Q: The target is the lipopolysaccharide export system protein LptA: MKLSHLSLFLCLLAPSASWALTSDREQPIYIDSDQQNIDMKSNKVTFTGNVTLKQGSIHITADTLIVFRDAKTGELTELQGYGEPSHFSQKTDDGKTLKGQANTLVYKVKDDKLVMTTNAELHQDDSVIRGKVITYHISSQNLKADGGGKSGERVSTVIQPSQLEQK

The starting design is an 87-residue minibinder: LEELERQVREVTSYLVNLMFREDGVARRMARLRRLAAAQGGPSPEIRRRMRALERRYAYLDRLYRRAYRRKERLDARLAAARRAQNQ

Backbone model:
Amino acid sequence: MKLSHLSLFLCLLAPSASWALTSDREQPIYIDSDQQNIDMKSNKVTFTGNVTLKQGSIHITADTLIVFRDAKTGELTELQGYGEPSHFSQKTDDGKTLKGQANTLVYKVKDDKLVMTTNAELHQDDSVIRGKVITYHISSQNLKADGGGKSGERVSTVIQPSQLEQK
Amino acid sequence: LEELERQVREVTSYLVNLMFREDGVARRMARLRRLAAAQGGPSPEIRRRMRALERRYAYLDRLYRRAYRRKERLDARLAAARRAQNQ
Repeated sequence: MKLSHLSLFLCLLAPSASWALTSDREQPIYIDSDQQNIDMKSNKVTFTGNVTLKQGSIHITADTLIVFRDAKTGELTELQGYGEPSHFSQKTDDGKTLKGQANTLVYKVKDDKLVMTTNAELHQDDSVIRGKVITYHISSQNLKADGGGKSGERVSTVIQPSQLEQK
Repeated sequence: LEELERQVREVTSYLVNLMFREDGVARRMARLRRLAAAQGGPSPEIRRRMRALERRYAYLDRLYRRAYRRKERLDARLAAARRAQNQ
């Protein structure tokens, strides 16, 4: 009974974190822009001018958005947003809002990975991460931030006391 | 010339819509494949849903290929019209 009981607890503890992100990615994608162009040879679509993207709770704004597609599967593979800055937001599983901004946003669909480059900021609740490059793995909620090395930019992290309550 | 440019914009918007609809179907199929793998293979229900999505994808792709050919023709006409205007 103990091994069966423990297995049940592990199964019950795992599921909830993934559902909100999975639910957003299952939703239709809506993009509005002033202009759009399809490059058939490179399998990409470029959206220009006051670009907004919505997918469930995911919102992106940018000056330019480029969308890449896998020619074999028909799946989108990558989204690139450019602005001064571009903005990203999403509601996380715990009901909180994740907000990011950077001049360049790259979302790698297969890896479920958002890379924010140049003047990057990521805000979750009262915590703020700043850097030249921030990588966020949405499913694991794992962050990596870099100051860009030779540029001299530094990583700044502000952690609110509520997130350090174990201390 | 303006009419051709309008028609190119309209067919481009239509192609973009079809592309995202194809992506949505492809992602649903990929999710069902992952679910089947997690269960040790596809159930009869998963197999039925997959075949329905495959038919929908094939339909969307036929529309996409037809619109793609139309866009190619419009692009050629627009290029020719612009050359004629510059003479």

How does it sit on the target?

A: All structures and binding effects here are computed predictions, not experimental findings. The binder's first helix lies across the target's strands. Its Thr12, Leu15 and Val16 gather around target Ile38, Met19 rests on target Val45 and Arg69, and Phe20 meets a hydrophobic patch. Farther along, binder Glu22 and Arg31 form salt bridges with target Arg69 and Glu26, while Asp23 and Arg27 hydrogen-bond to the target's backbone. From the second helix, Tyr68 leans on target Met40.

Q: Taking that design as the reference, can I make the first trial's substitution, K71L, without losing binding?

A: No, predicted binding drops. Lys71, on the binder's second helix, grazes target Ile38, whereas leucine finds no lasting contact. The added hydrophobic surface seems to have no partner, and lysine stays.

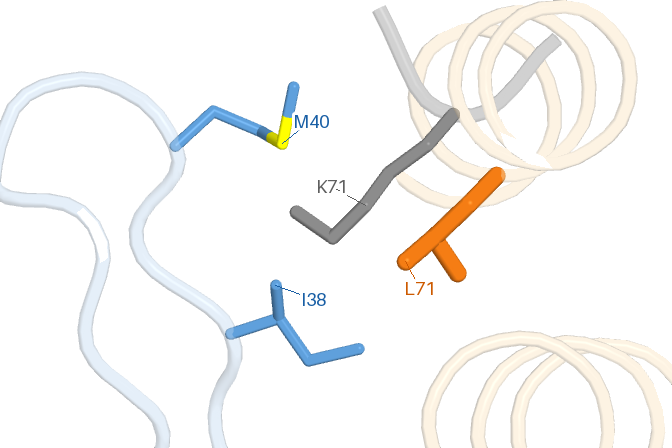
K71L near target Ile38 and Met40, with the old side chain gray, the new one orange and target residues blue. The close-ups each come from a single predicted structure, whose polar contacts are dashed; the text goes by what most predictions agree on, which may be fewer bonds.

Q: Is binding better after R27Q, or not?

A: It's predicted to be worse. Binder Arg27 hydrogen-bonds to the backbone of target Arg25, while glutamine only brushes Arg25 and Glu75. Shorter reach or the lost positive charge may be responsible.

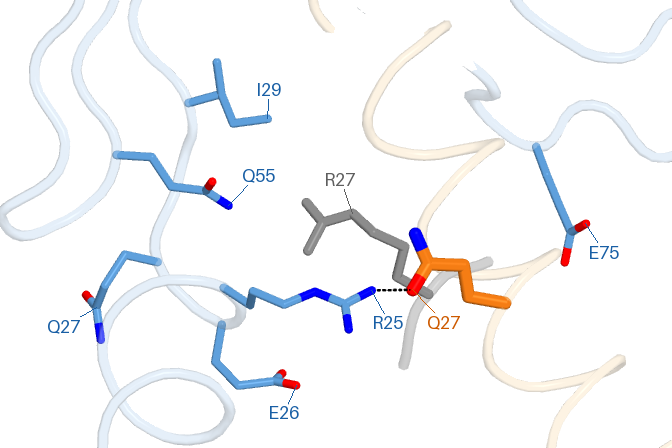
R27Q beside target Arg25, Glu26 and Glu75.

Q: Will S13D, F20V and Y68E together let the binder engage more strongly?

A: No, far less strongly in the predictions. Binder Asp13 keeps the hydrogen bond to target Gln36, and Glu68 still meets target Met40. But where Phe20 covers target Ile29, Ile31, Phe47, Val67 and Leu76, valine reaches only Ile29. An underfilled patch is a plausible cause, though the new negative charges could also matter.

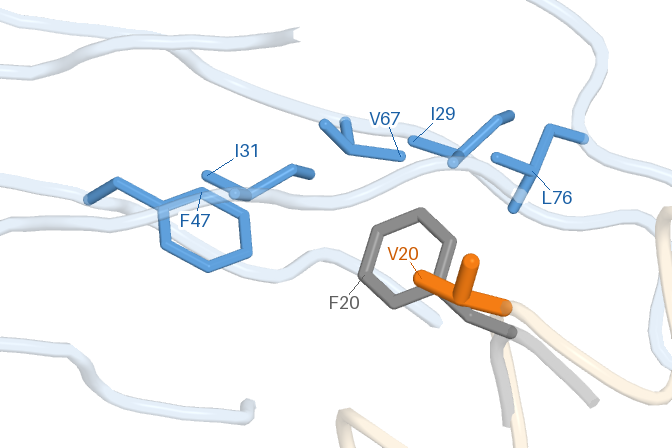
F20V with target Ile29, Ile31, Phe47, Val67 and Leu76.

Q: What's the verdict on D23T?

A: Unfavourable, with much weaker computed binding. Threonine still lies against target Leu76, but its hydrogen bond goes to the backbone of target Gly74 instead of Leu76. In this design, aspartate's hold on that loop appears to suit it better.

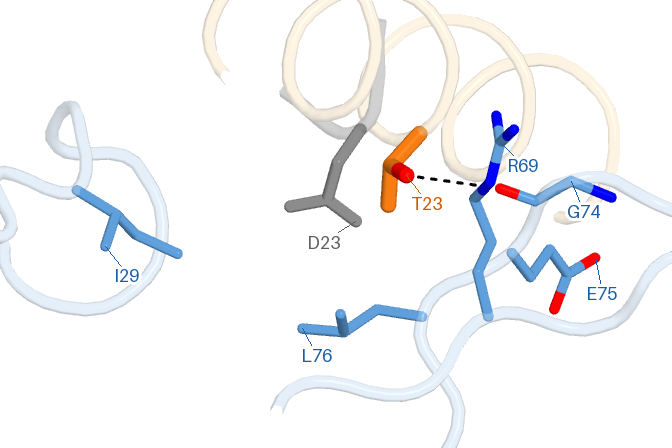
D23T beside target Gly74, Glu75 and Leu76.

Q: Is the variant with F20I, D23I and K71M a stronger binder?

A: No, it's predicted to be far weaker. It has no reliable placement on the target, so contacts can't explain the result. Isoleucine cannot make binder Asp23's side-chain hydrogen bond, but no single substitution can be blamed. The starting design remains the reference.

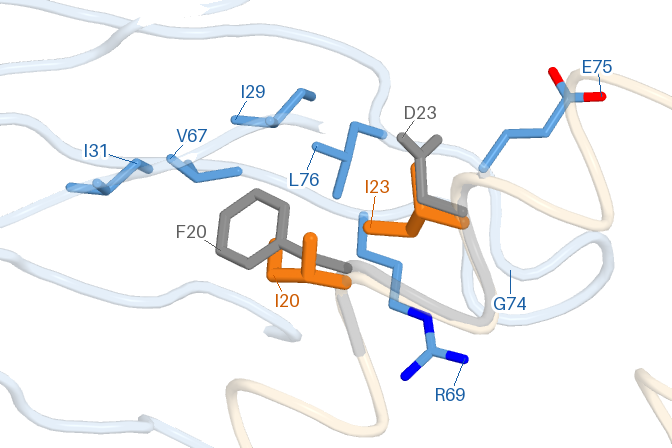
F20I and D23I laid onto the reference's pose, near target Ile29, Val67 and Leu76.

Q: Can I order F20M without worrying about losing binding?

A: Yes, binding is expected to improve, and this becomes the reference. Binder Met20 touches target Ile29 and Leu76, giving up phenylalanine's contacts with Ile31, Phe47 and Val67. A flexible hydrophobic chain might settle more easily, but the contacts alone don't explain the gain.

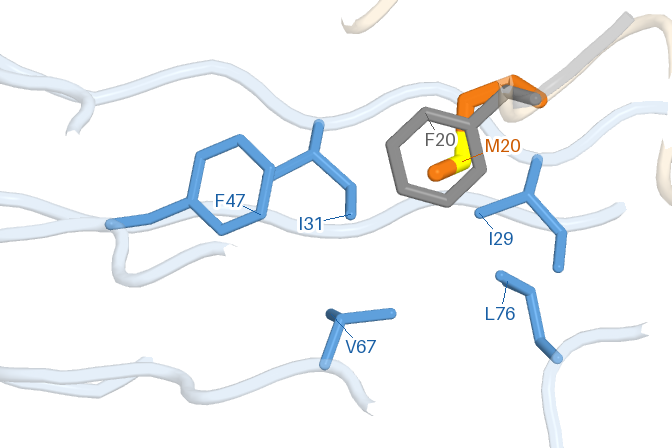
F20M among target Ile29, Ile31, Phe47, Val67 and Leu76.

Q: Is binding better after adding M19F?

A: Better, yes, as modelled, so the reference now carries Phe19 and Met20. The ring keeps methionine's contacts with target Val45 and Arg69 and adds Ile38, Asn43, Lys44 and Leu76, probably covering this face of the strands more fully. Binder Val16 also gains target Val45, while binder Tyr64 and Lys71 settle against target Ile38 as Thr12 leaves it.

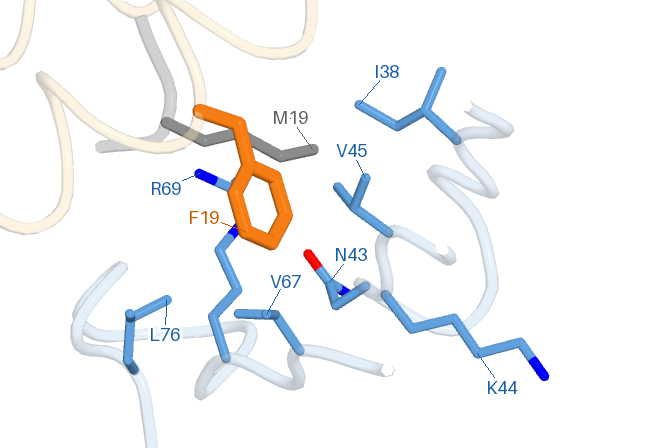
M19F with target Ile38, Asn43, Lys44, Val45, Arg69 and Leu76.

Q: Will R27K let the binder engage the target more strongly?

A: No, about as strongly by prediction, so arginine stays. Lysine loses the bond to target Arg25 and only skims Ile29, Gln55 and Glu75. Binder Tyr68 gains target Ile38, while Phe19 loses target Lys44. That backbone bond thus seems dispensable here, perhaps because the positive charge remains.

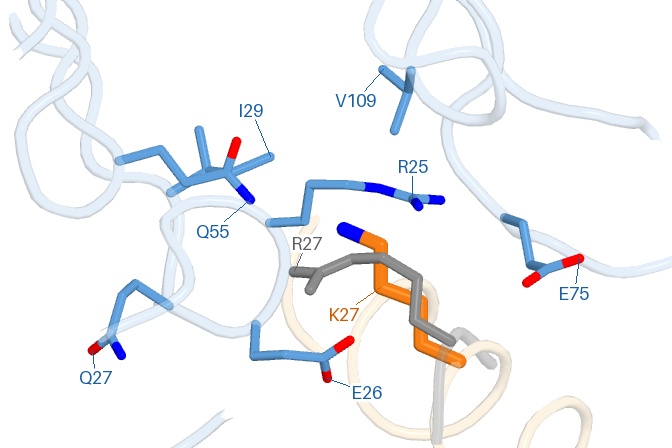
R27K near target Arg25, Ile29, Gln55 and Glu75.

Q: What's the verdict on T12S, F19V and R27M together?

A: Unfavourable, with far weaker predicted binding and no dependable bound arrangement to inspect. The substitutions trim binder Thr12 beside target Gln36, remove Phe19's broad ring and neutralize position 27. Losing the ring may well matter, but this trial doesn't isolate it.

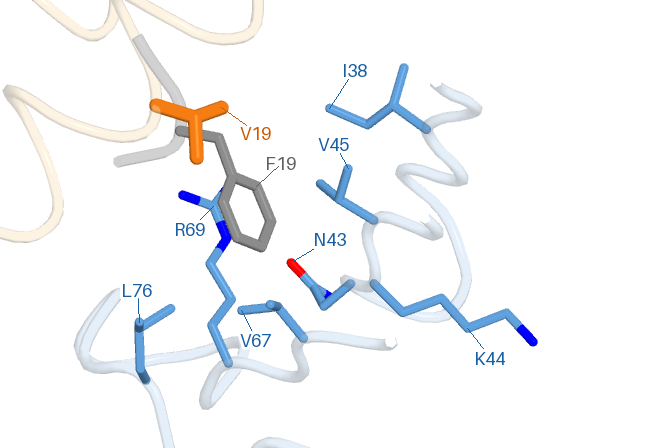
F19V laid onto the reference's pose, near target Ile38, Val45 and Arg69.

Q: Is the variant with L15A, F19H and D23P a stronger binder?

A: No, it's computed to be much weaker. Binder Ala15 lets go of target Ile38. His19 hydrogen-bonds to target Arg69 but covers less than phenylalanine, and Pro23 loses the bond to target Leu76's backbone. Other contacts shift, including a new salt bridge from binder Arg27 to target Glu26. Proline may also strain the helix, though the causes can't be separated.

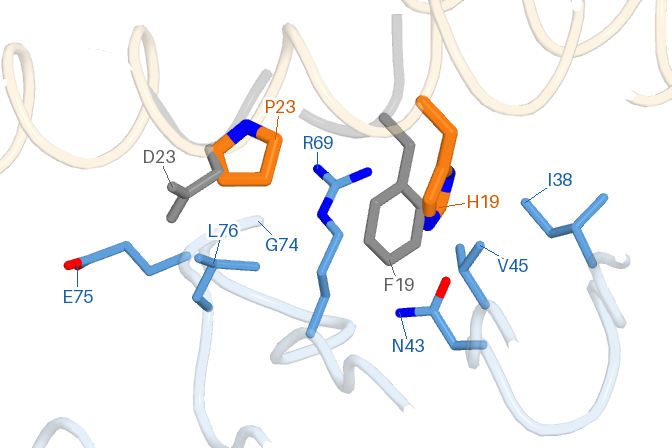
F19H and D23P with target Ile38, Val45, Arg69 and Leu76.

Q: Can I order R27H and expect to keep binding?

A: No, modelled binding falls. Histidine hydrogen-bonds to target Glu26 in place of the Arg25 backbone, while binder Phe19 loses target Lys44 and binder Tyr57 loses target Gly74. Like glutamine, histidine is shorter than arginine and mostly uncharged, which may explain their similar outcomes.

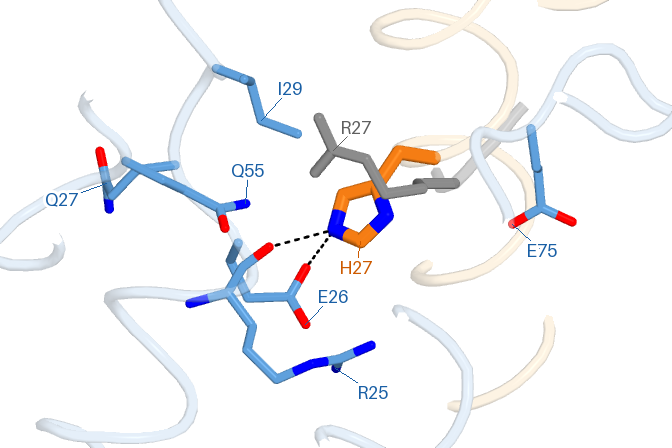
R27H beside target Arg25 and Glu26.

Q: Is binding better after D23T, R27T and Y64F, or not?

A: Not better; it's predicted to be about unchanged, and the reference stands. Binder Thr23 loses the bond to target Leu76's backbone, but Thr27 now supplies one, which may be why D23T is tolerated this time. Phe64 keeps tyrosine's contacts with target Ile38 and Met40. Among other shifts, binder Met20 gains target Phe47 and Val67, while Phe19 loses target Leu76.

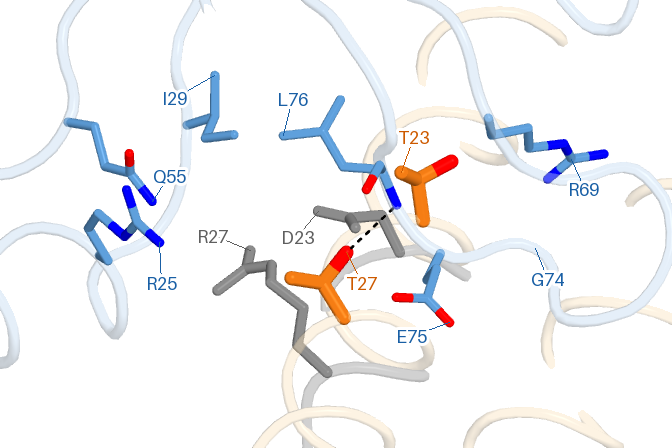
D23T and R27T with target Arg25, Gly74, Glu75 and Leu76.

Q: Will R31F make the binder engage more strongly?

A: No, predicted strength is about the same, so arginine stays. Binder Arg31's salt bridge with target Glu26 gives way to a glancing touch from the ring. That suggests the charge pair contributes little, as is common when water competes for both partners.

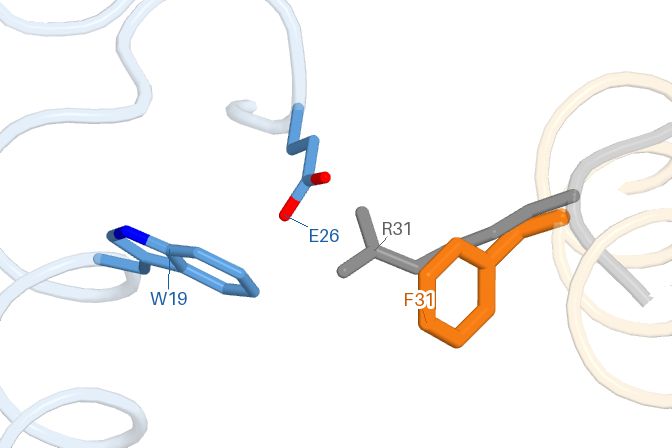
R31F near target Trp19 and Glu26.

Q: What's the verdict on F19Y, R27E and Y57N?

A: Unfavourable: expected binding is far weaker, and the placement is too uncertain to read new contacts. Binder position 19 gains a hydroxyl, position 27 turns negative near target Glu26 and Glu75, and position 57 loses the ring that rests on target Gly74. Any of these could contribute.

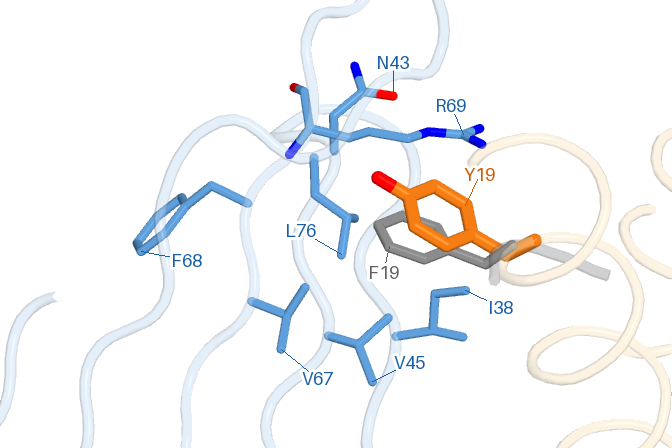
F19Y laid onto the reference's pose, near target Val45, Val67 and Arg69.

Q: Is the variant with S13A, L15A and M20F a stronger binder?

A: Yes, stronger by prediction, and it becomes the reference. Restored binder Phe20 reaches target Ile31, Phe47 and Val67, keeping Leu76 but leaving Ile29. Position 13 still only grazes target Gln36, and Ala15 draws back from target Ile38. On the second helix, Tyr68 gains target Ile38 and Asp39, and Lys71 hydrogen-bonds to target Asn37.

The smaller Ala15 may let that helix approach, though no substitution earns the credit alone. Since methionine fares better in the earlier trial, the preference at position 20 may depend on its neighbours.

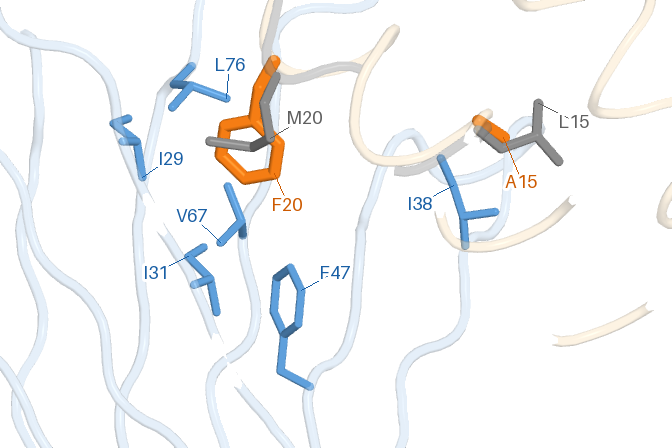
M20F and L15A with target Ile31, Ile38, Phe47, Val67 and Leu76.

Q: Can I order Y57H without losing binding?

A: No, computed binding drops, so tyrosine stays. Binder Tyr57 rests on target Gly74, while histidine meets Thr73 instead. The larger ring probably lies better against the backbone that glycine leaves exposed.

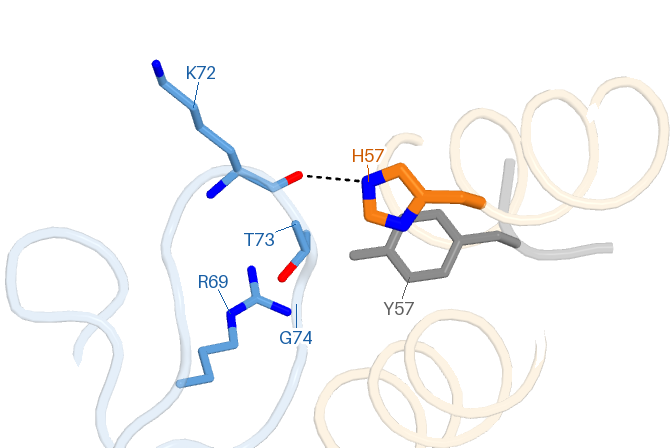
Y57H beside target Thr73 and Gly74.

Q: Which design comes out best overall?

A: The one differing from the start by S13A, L15A and M19F. It is predicted to bind far better, with a confidently modelled interface: LEELERQVREVTAYAVNLFFREDGVARRMARLRRLAAAQGGPSPEIRRRMRALERRYAYLDRLYRRAYRRKERLDARLAAARRAQNQ

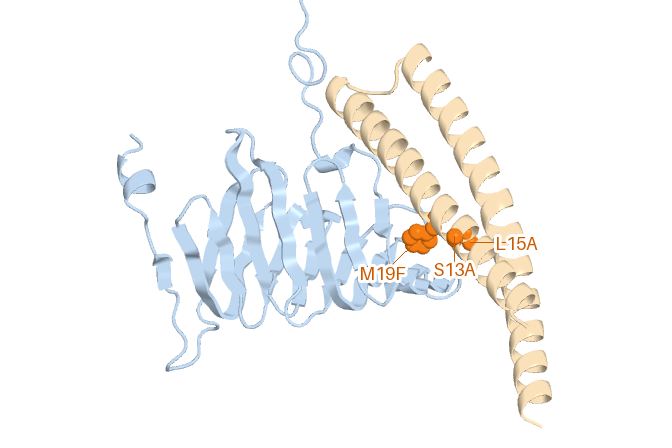
The final complex, with the target pale blue, the binder pale orange, and S13A, L15A and M19F as orange spheres.

Q: So what does this target want from a binder?

A: The predictions favour broad hydrophobic cover of its strands. On the binder, that means Val16 against target Ile38 and Phe47, phenylalanine at 19 over target Val45 and Arg69, and phenylalanine or methionine at 20, depending on context. Small residues at 13 and 15 are compatible with this, alongside aromatic rings at 64 and 68 over target Ile38 and Met40, and Lys71 reaching target Asn37.

At the target's loop, they favour binder Tyr57 on Gly74 and a hydrogen bond to the Leu76 backbone, supplied in the best design by Asp23. Arginine or lysine suits binder position 27, while the salt bridge from 31 appears optional. They disfavour glutamine or histidine at 27, histidine at 57, leucine at 71 and D23T alone. Combinations placing valine, histidine or tyrosine at 19, or valine or isoleucine at 20, also fare badly, though those substitutions are never seen in isolation.